Stepwise substitutions in a minibinder against glycogen synthase

The target was glycogen synthase from Neisseria meningitidis.

Target sequence: MFCTVSHLRRLKGHDVLLTAFARALAQCPQLRLNIGGSGQEEQRLKQQAADLGITHAVTFLGALQPEAVLDLMRNSDAFVLASRTETFGVVYIEALSQGLPVIATRCGGAESIVSDGNGYLVPVDDDDALADALIKMYEHHSDFEPARLRENCLNEFGENAVIGRLIGIFRQAIAEYGKKIRVKYSGLTKIRTRRRSRRQYKSYGTDSLGASAP

Starting minibinder: SKEAELRRLLDQAKEVHRSLADVAPEDEDPDIQAFIDLGGEIVAADSFDIPVEDLEELVDYAERITKKTKSILIISNALEFLHLLIQTAMLNVN

Here is the predicted structure of the unmutated complex.
């Protein structure tokens, strides 16, 4: 039993996943796939599953509440997400923390998370490689020990440490953006105005006028 | 083109915002609701010129959300939405 959970957008690669799953299903008829989430691609993906003749083996679960996502993962044998891009790969970390081995793509964010010890990496947009990985995982998922996956995930990726780094990266980028806005308008007399409707009082006591428009 | 890429990024942000609004509990977390409300105002303005103060507020809400909720879908969508807005703002200013 494979699961995937994401918003159903083109960047999540479910079109490639369905094509790969159809090929894998032809060799392994007992394969099953549960797709959690909703989004603009949902109707197109359901039509693709019908066109591929795999609707008996693929279930679209719709939007899932947080508790239902955990139940889905606990009742699955492996997690798969064939994203075209992932900046941080937080969903792979969640699957590993639930004891699921993962199939991921080399999409920018997964390569620092997924290794031989916890799953397989395949190229982006490679339905043949993804089909091979699905078959390999179906045959070998029991070689991954759930308790060891959870322990290693906690030790290496502790949820707060990864998320804290991401928040820090965002704060740094926002600060850089603010500096670029000041530089861009510092030599000009025209300032784009778009003040919010009401002044906010902040607990930090920011009362200085040092942030005057350039 | 730069304008086409900006439109793509902002349209993607609108989609992620809609998904976040669909999965979030309506009446359980004021930080999630504040994030969704401010995000909605930003995308409804349909402007590539995103106020830095709005991004600063969004990241503050996002940090509190990540510390309080166990939902990977909510955390993932909030972080992705914020990332897309930052990318839009940085591309527009360059």
């Amino acid at each position: 039993m494979f699961c995937t959970v994401s918003h159903l957008r083109r960047l999540k690669g479910h079109d490639v996943l369905l094509t790969a799953f159809a090929r894998a299903l032809a060799q392994c008829p007992q394969l099953r796939l549960n797709i959690g989430g909703s989004g603009q691609e949902e109707q197109r993906l359901k039509q693709q599953a019908a066109d591929l003749g795999i609707t008996h083996a693929v279930t679209f679960l719709g939007a899932l509440q947080p508790e239902a996502v955990l139940d889905l993962m606990r009742n699955s044998d492996a997690f798969v997400l064939a994203s075209r891009t992932e900046t941080f790969g937080v969903v792979y970390i969640e699957a590993l923390s639930q004891g699921l081995p993962v199939i991921a793509t080399r999409c920018g964010g997964a390569e620092s998370i997924v290794s031989d010890g916890n799953g397989y990496l395949v190229p982006v947009d490679d339905d043949d490689a993804l089909a091979d990985a699905l078959i390999k995982m179906y045959e070998h998922h029991s070689d991954f020990e759930p308790a060891r996956l959870r322990e290693n995930c906690l030790n290496e990726f502790g949820e707060n440490a990864v998320i804290g780094r991401l928040i820090g990266i965002f704060r740094q980028a926002i600060a850089e953006y603010g500096k670029k806005i000041r530089v861009k308008y510092s030599g000009l007399t025209k300032i784009r105005t778009r003040r919010r409707s009401r002044r906010q009082y902040k607990s930090y006591g920011t009362d200085s006028l040092g942030a005057s428009a350039p | 083109s730069k304008e086409a890429e900006l439109r793509r990024l902002l349209d993607q942000a609108k989609e992620v915002h809609r998904s976040l609004a669909d999965v979030a509990p309506e009446d359980e977390d004021p930080d999630i609701q504040a994030f969704i409300d401010l995000g909605g105002e930003i995308v409804a303005a349909d402007s590539f010129d995103i106020p830095v103060e709005d991004l600063e507020e969004l990241v503050d809400y996002a940090e509190r959300i990540t510390k309080k909720t166990k939902s990977i879908l909510i955390i993932s969508n909030a972080l992705e939405f914020l990332h897309l807005l930052i990318q839009t703002a940085m591309l527009n200013v360059n």

Every structure and binding outcome here was predicted by computation, and none was measured.

1. The first round combined P25R and S71D, and the predicted interaction with the target was strengthened. Both substitutions lay in binder loops. S71 had only grazed target P66, whereas D71 rested against it; position 25 made no lasting contact as proline or arginine. Binder D22 also gained a contact with target H7. Neither substitution could be credited alone, and both entered the template, the best design so far.

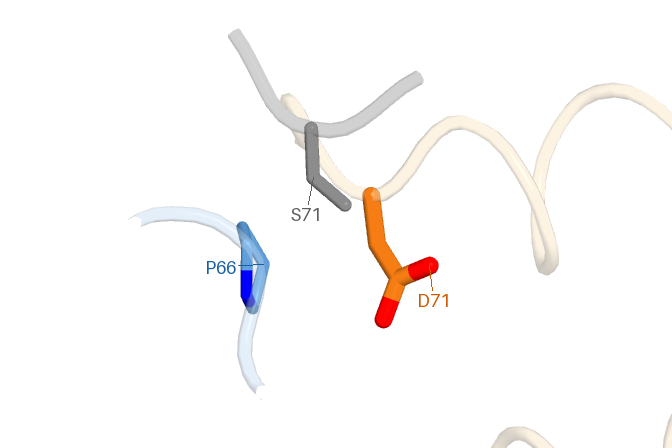
S71D beside target P66, with the old side chain in gray, the new one in orange and the target in blue. Here and below, any dashes link polar atoms that lie close in one sampled model; the text goes by what most predictions agree on, which may be fewer bonds.

2. D60N, in helix 3, looked like a wash in the prediction. The aspartate had formed a salt bridge with target R171, and the similarly sized, neutral asparagine hydrogen-bonded to it instead. The charge therefore seemed dispensable. The template kept D60.

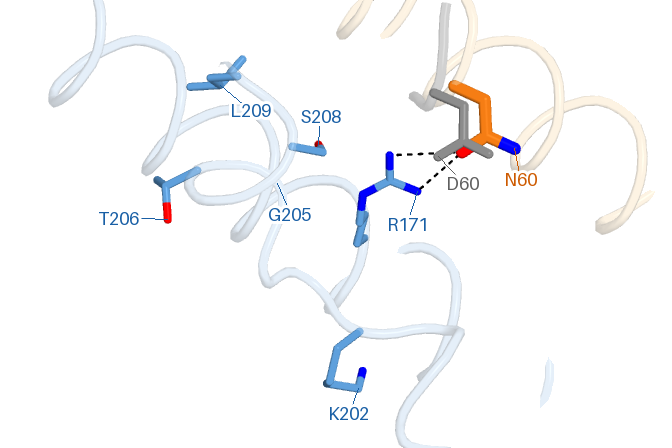
D60N with target R171 and nearby residues, including K202 and T206.

3. E41D, A45D and V93A together came out level with the template in predicted binding. In helix 2, position 41 traded a salt bridge to target R195 for glancing contacts with R196 and Q200, while D45 brushed target R194 where alanine had made no stable contact. In helix 4, the smaller A93 still met target Y177 and K180 but no longer reached I181 or K184. None was carried forward.

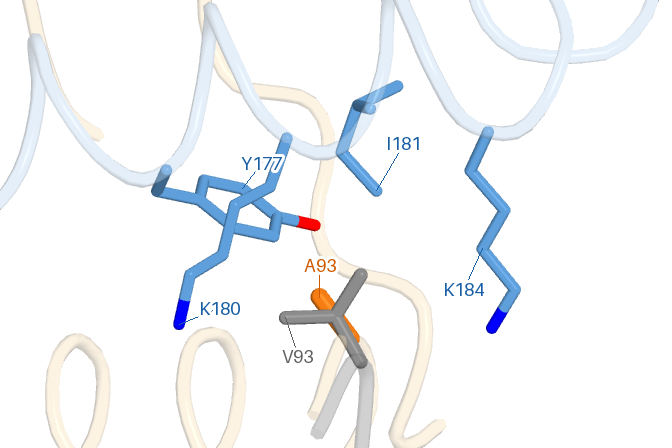
V93A with target Y177, K180, I181 and K184.

4. In the D60L variant, the modelled interaction was preserved. Leucine gave up the salt bridge and only skimmed target R171, and neighboring binder V59 lost contact with target I167. As with D60N, the acid appeared unnecessary, perhaps because binder E63 could also pair with R171. The template was unchanged.

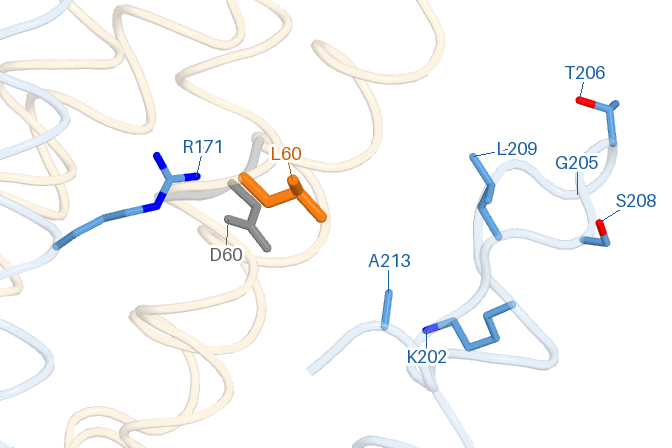
D60L with target R171 and surrounding residues, including L209 and A213.

5. E41Q looked neither better nor worse in the model. The salt bridge from helix 2 to target R195 gave way to glutamine lying against target R199. This suggested that pairing a charge with this arginine-rich stretch added little, and the substitution was not kept.

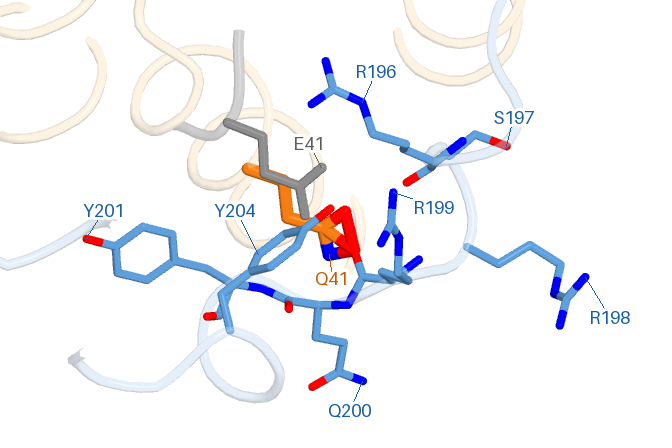
E41Q with target residues R196 through Y201, and Y204.

6. H83W, in helix 4, was predicted to bind about as well as the template. Histidine had sat against target T87, F88 and F170, and the larger tryptophan met the same residues. The site seemed to have room for the bigger ring without rewarding it, so H83 stayed.

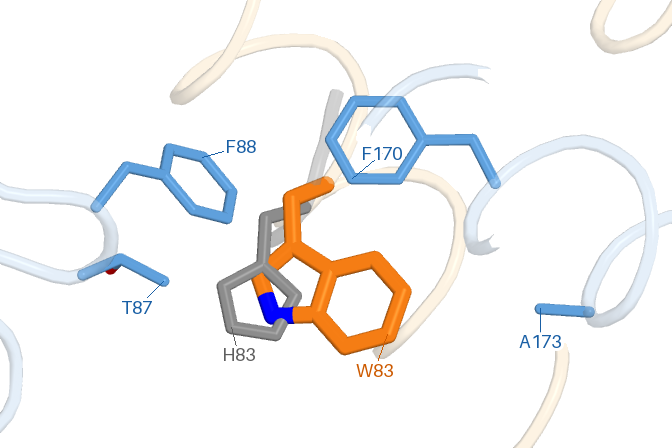
H83W with target T87, F88, F170 and A173.

7. With L38F, in helix 2, the computed interaction held steady. Leucine had lightly touched target R195, R198 and R199, while phenylalanine settled against target Y201. Aromatic rings often pair favorably, but this pairing brought no evident benefit and was not retained.

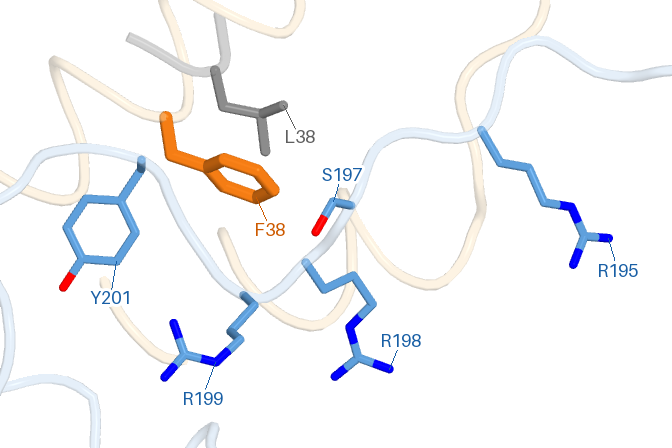
L38F with target R195, R198, R199 and Y201.

8. N77E, in helix 4, looked like an improvement in predicted binding. Asparagine had made only marginal contact with target H7 and R9. Glutamate, longer and negatively charged, formed salt bridges with target R9 and K12. Matching this basic patch was the likely source of the gain, and E77 joined the template.

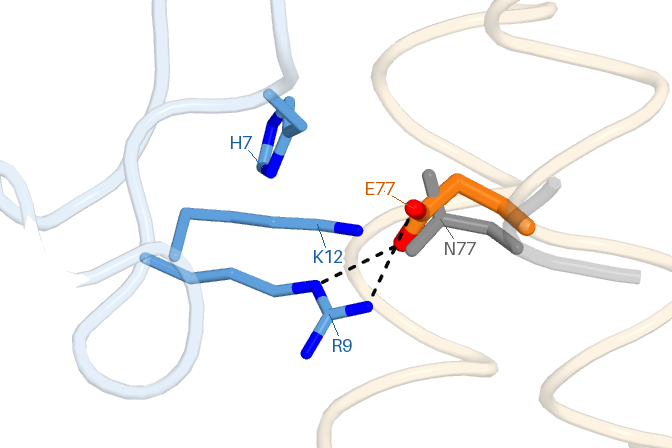
N77E with target H7, R9 and K12.

9. V16T, E77F and N94D together fell behind the template in predicted binding. F77 leaned on target H7 and K12 but could not keep the salt bridges to R9 and K12. In helix 1, T16 lost valine's faint contact with target R9, and at the binder's end, D94 turned a hydrogen bond with target K180 into a salt bridge. Binder E15 and S19 gained polar contacts with target R9, while binder Q12, E15 and D54 lost contacts with target L11, Q40 and R195, respectively. Removing the acid at 77 was a plausible cause, though this round did not isolate it. All were discarded.

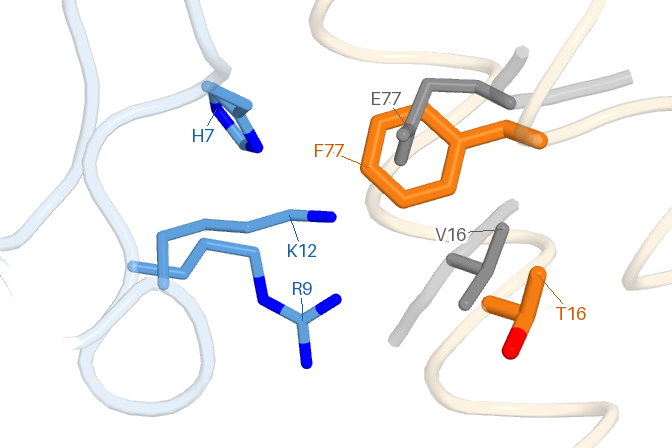
E77F and V16T with target H7, R9 and K12.

10. In the E53Q variant, the predicted interaction was essentially unchanged. This helix 3 glutamate had lain against target R192 and formed a salt bridge with it; glutamine merely grazed target R195 and S212. Here too, an ion pair with the target's basic C-terminal stretch seemed expendable. The template kept E53.

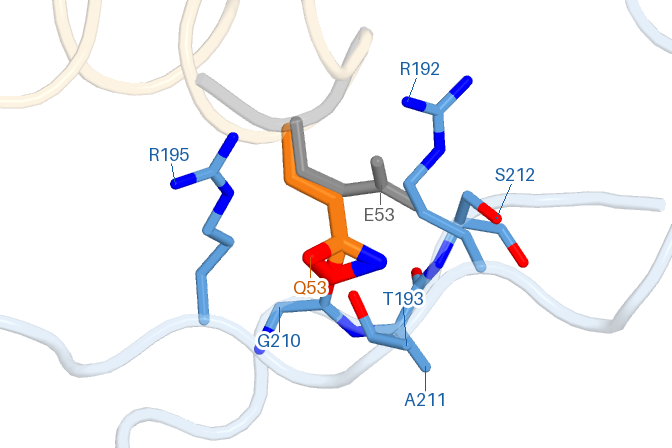
E53Q with target R192, R195, S212 and their neighbors.

11. Y61H looked like another wash in the model. Neither ring at this helix 3 position held a steady contact with the target, which probably explained the indifference. Binder E15 lost its hydrogen bond to target Q40 at no apparent cost. Y61 remained.

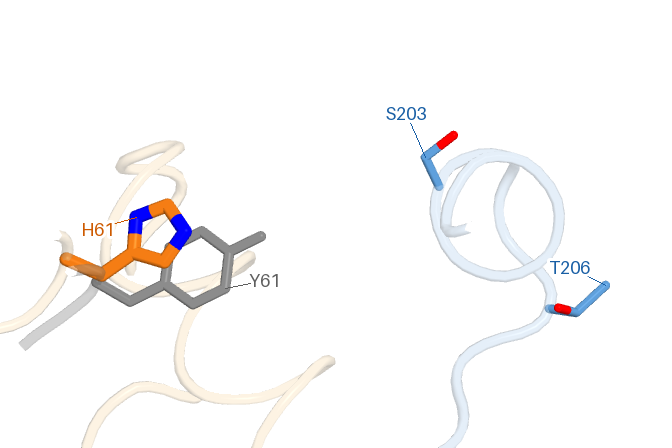
Y61H with target S203 and T206.

12. S19A, in helix 1, came out ahead of the template in predicted binding. Serine had touched and hydrogen-bonded to target H7, whereas alanine nestled against both H7 and R9. A small nonpolar group may have suited this spot better than a hydroxyl, which is costly to remove from water. The contacts did not fully explain the gain, however: binder D54 and E77 lost salt bridges to target R195 and K12, respectively, and binder H83 lost a hydrogen bond to target T87. A19 was carried forward.

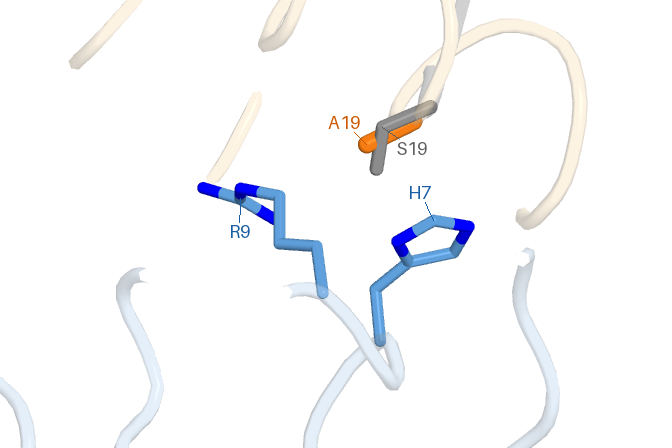
S19A with target H7 and R9.

13. With V16T, A62L and H83W combined, the modelled interaction was strengthened. In helix 3, A62 had scarcely reached target I167, while leucine pressed against both I167 and F170. W83 kept histidine's contacts with target F88 and F170 and exchanged T87 for I169. Position 16 only brushed target R9, before and after. Binder E77 regained its bridge to target K12, and binder Q12 and V59 lost contact with target L11 and I167, respectively. Fuller hydrophobic packing around F170 was a reasonable explanation. Since H83W alone had been neutral in an earlier template, L62 or the combination may have mattered, but no substitution was isolated as the cause. All entered the template.

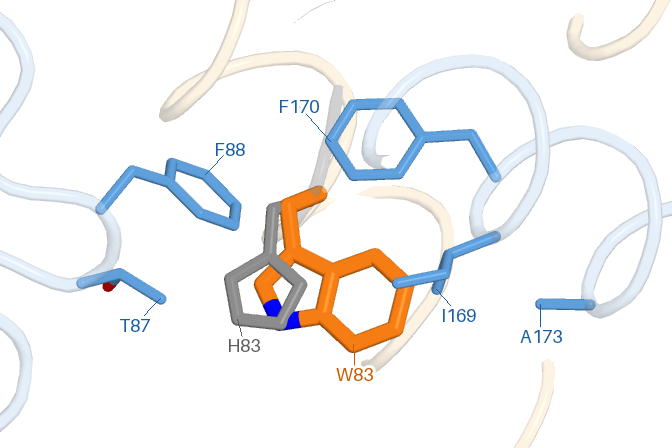
H83W with target T87, F88, I169, F170 and A173.

14. E77Q looked like a step backward in predicted binding. Glutamine kept glutamate's length without its charge, and the salt bridges to target R9 and K12 gave way to a hydrogen bond with R9. New contacts from binder Q12, T16 and D54 to target L11, R9 and R195, respectively, did not compensate. This close comparison pointed to the charge itself, and E77 stayed.

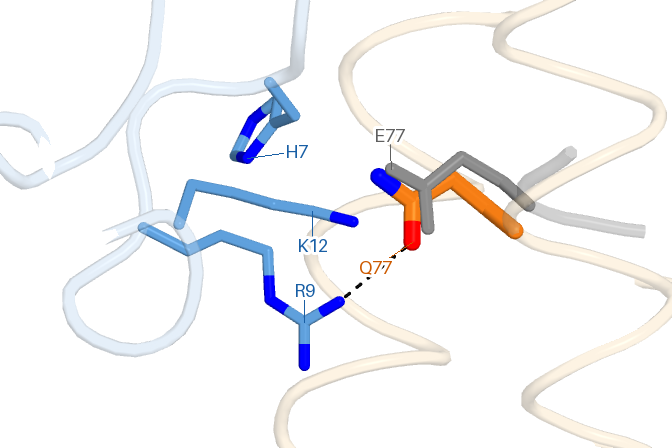
E77Q with target H7, R9 and K12.

15. E77Y was predicted to fall far behind the template. Tyrosine lay against target H7 and hydrogen-bonded to its backbone, but the salt bridges to target R9 and K12 were gone. Like asparagine, phenylalanine and glutamine, it lacked the negative charge this patch seemed to prefer, although the contacts did not explain why this loss was so large. The template was unchanged.

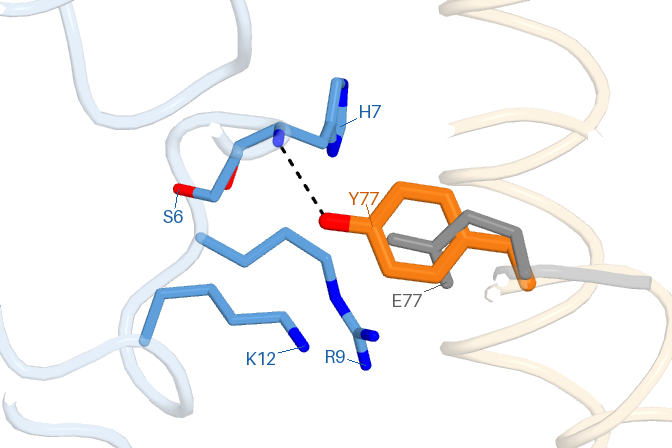
E77Y with target S6, H7, R9 and K12.

16. In the variant carrying V23M and I75V, the predicted interaction was preserved. Methionine in helix 1 rested on target H7 as valine had, and position 75 in helix 4 stayed at the fringe of target I163. Hydrogen bonds appeared from binder T16 to target R9 and from binder E80 to the backbone of target T87, without evident benefit. Neither substitution was kept.

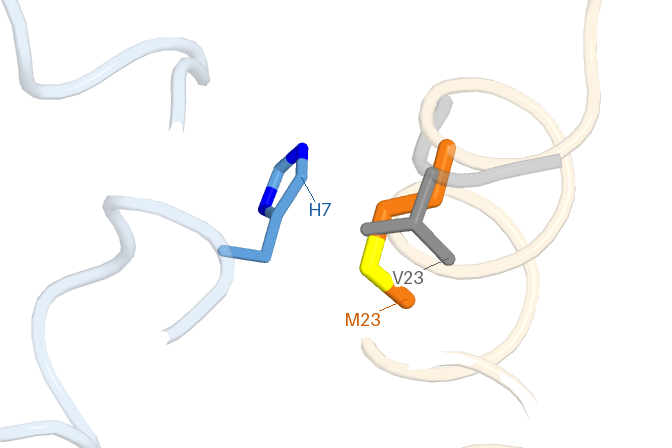
V23M beside target H7.

The best design was the template from round 13, which carried V16T, S19A, P25R, A62L, S71D, N77E and H83W. It was predicted to bind far better than the starting minibinder, and its interface was modelled with confidence.

Final sequence: SKEAELRRLLDQAKETHRALADVAREDEDPDIQAFIDLGGEIVAADSFDIPVEDLEELVDYLERITKKTKDILIISEALEFLWLLIQTAMLNVN

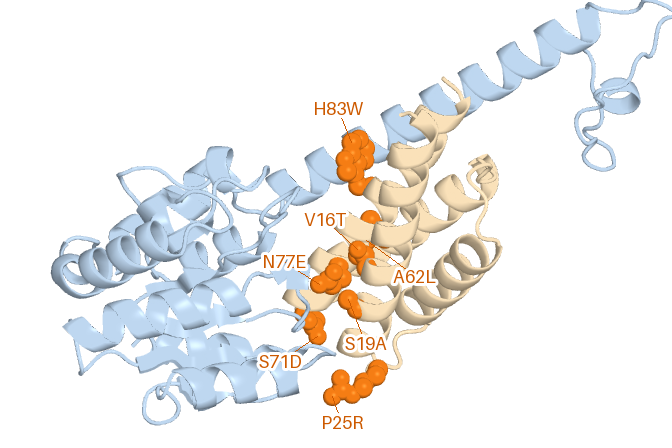
The whole final complex, with the target in pale blue, the binder in pale orange and side chains that differ from the start as orange spheres.

For this target, the predictions favored a broad hydrophobic face on binder helices 3 and 4. Binder L62, L79, L82, W83 and I86 gathered around target F170, and bulkier side chains at 62 and 83 were part of a favorable combination. Binder V52, L55, A89, M90 and V93 surrounded target Y177, which also hydrogen-bonded to the backbone of binder I50. Most of these positions were never varied, so their importance was inferred from the modelled contacts.

The clearest predicted preference was for glutamate at binder position 77, facing target R9 and K12; neutral amides and aromatic rings were the side chains to avoid there. Nearby, alanine was favored over serine at binder position 19, against target H7 and R9. Binder R25 and D71 were favored as a pair, with only D71 in steady contact with the target. The predictions gave little reason to pursue salt bridges from binder positions 41, 53 or 60, or an aromatic contact from position 38.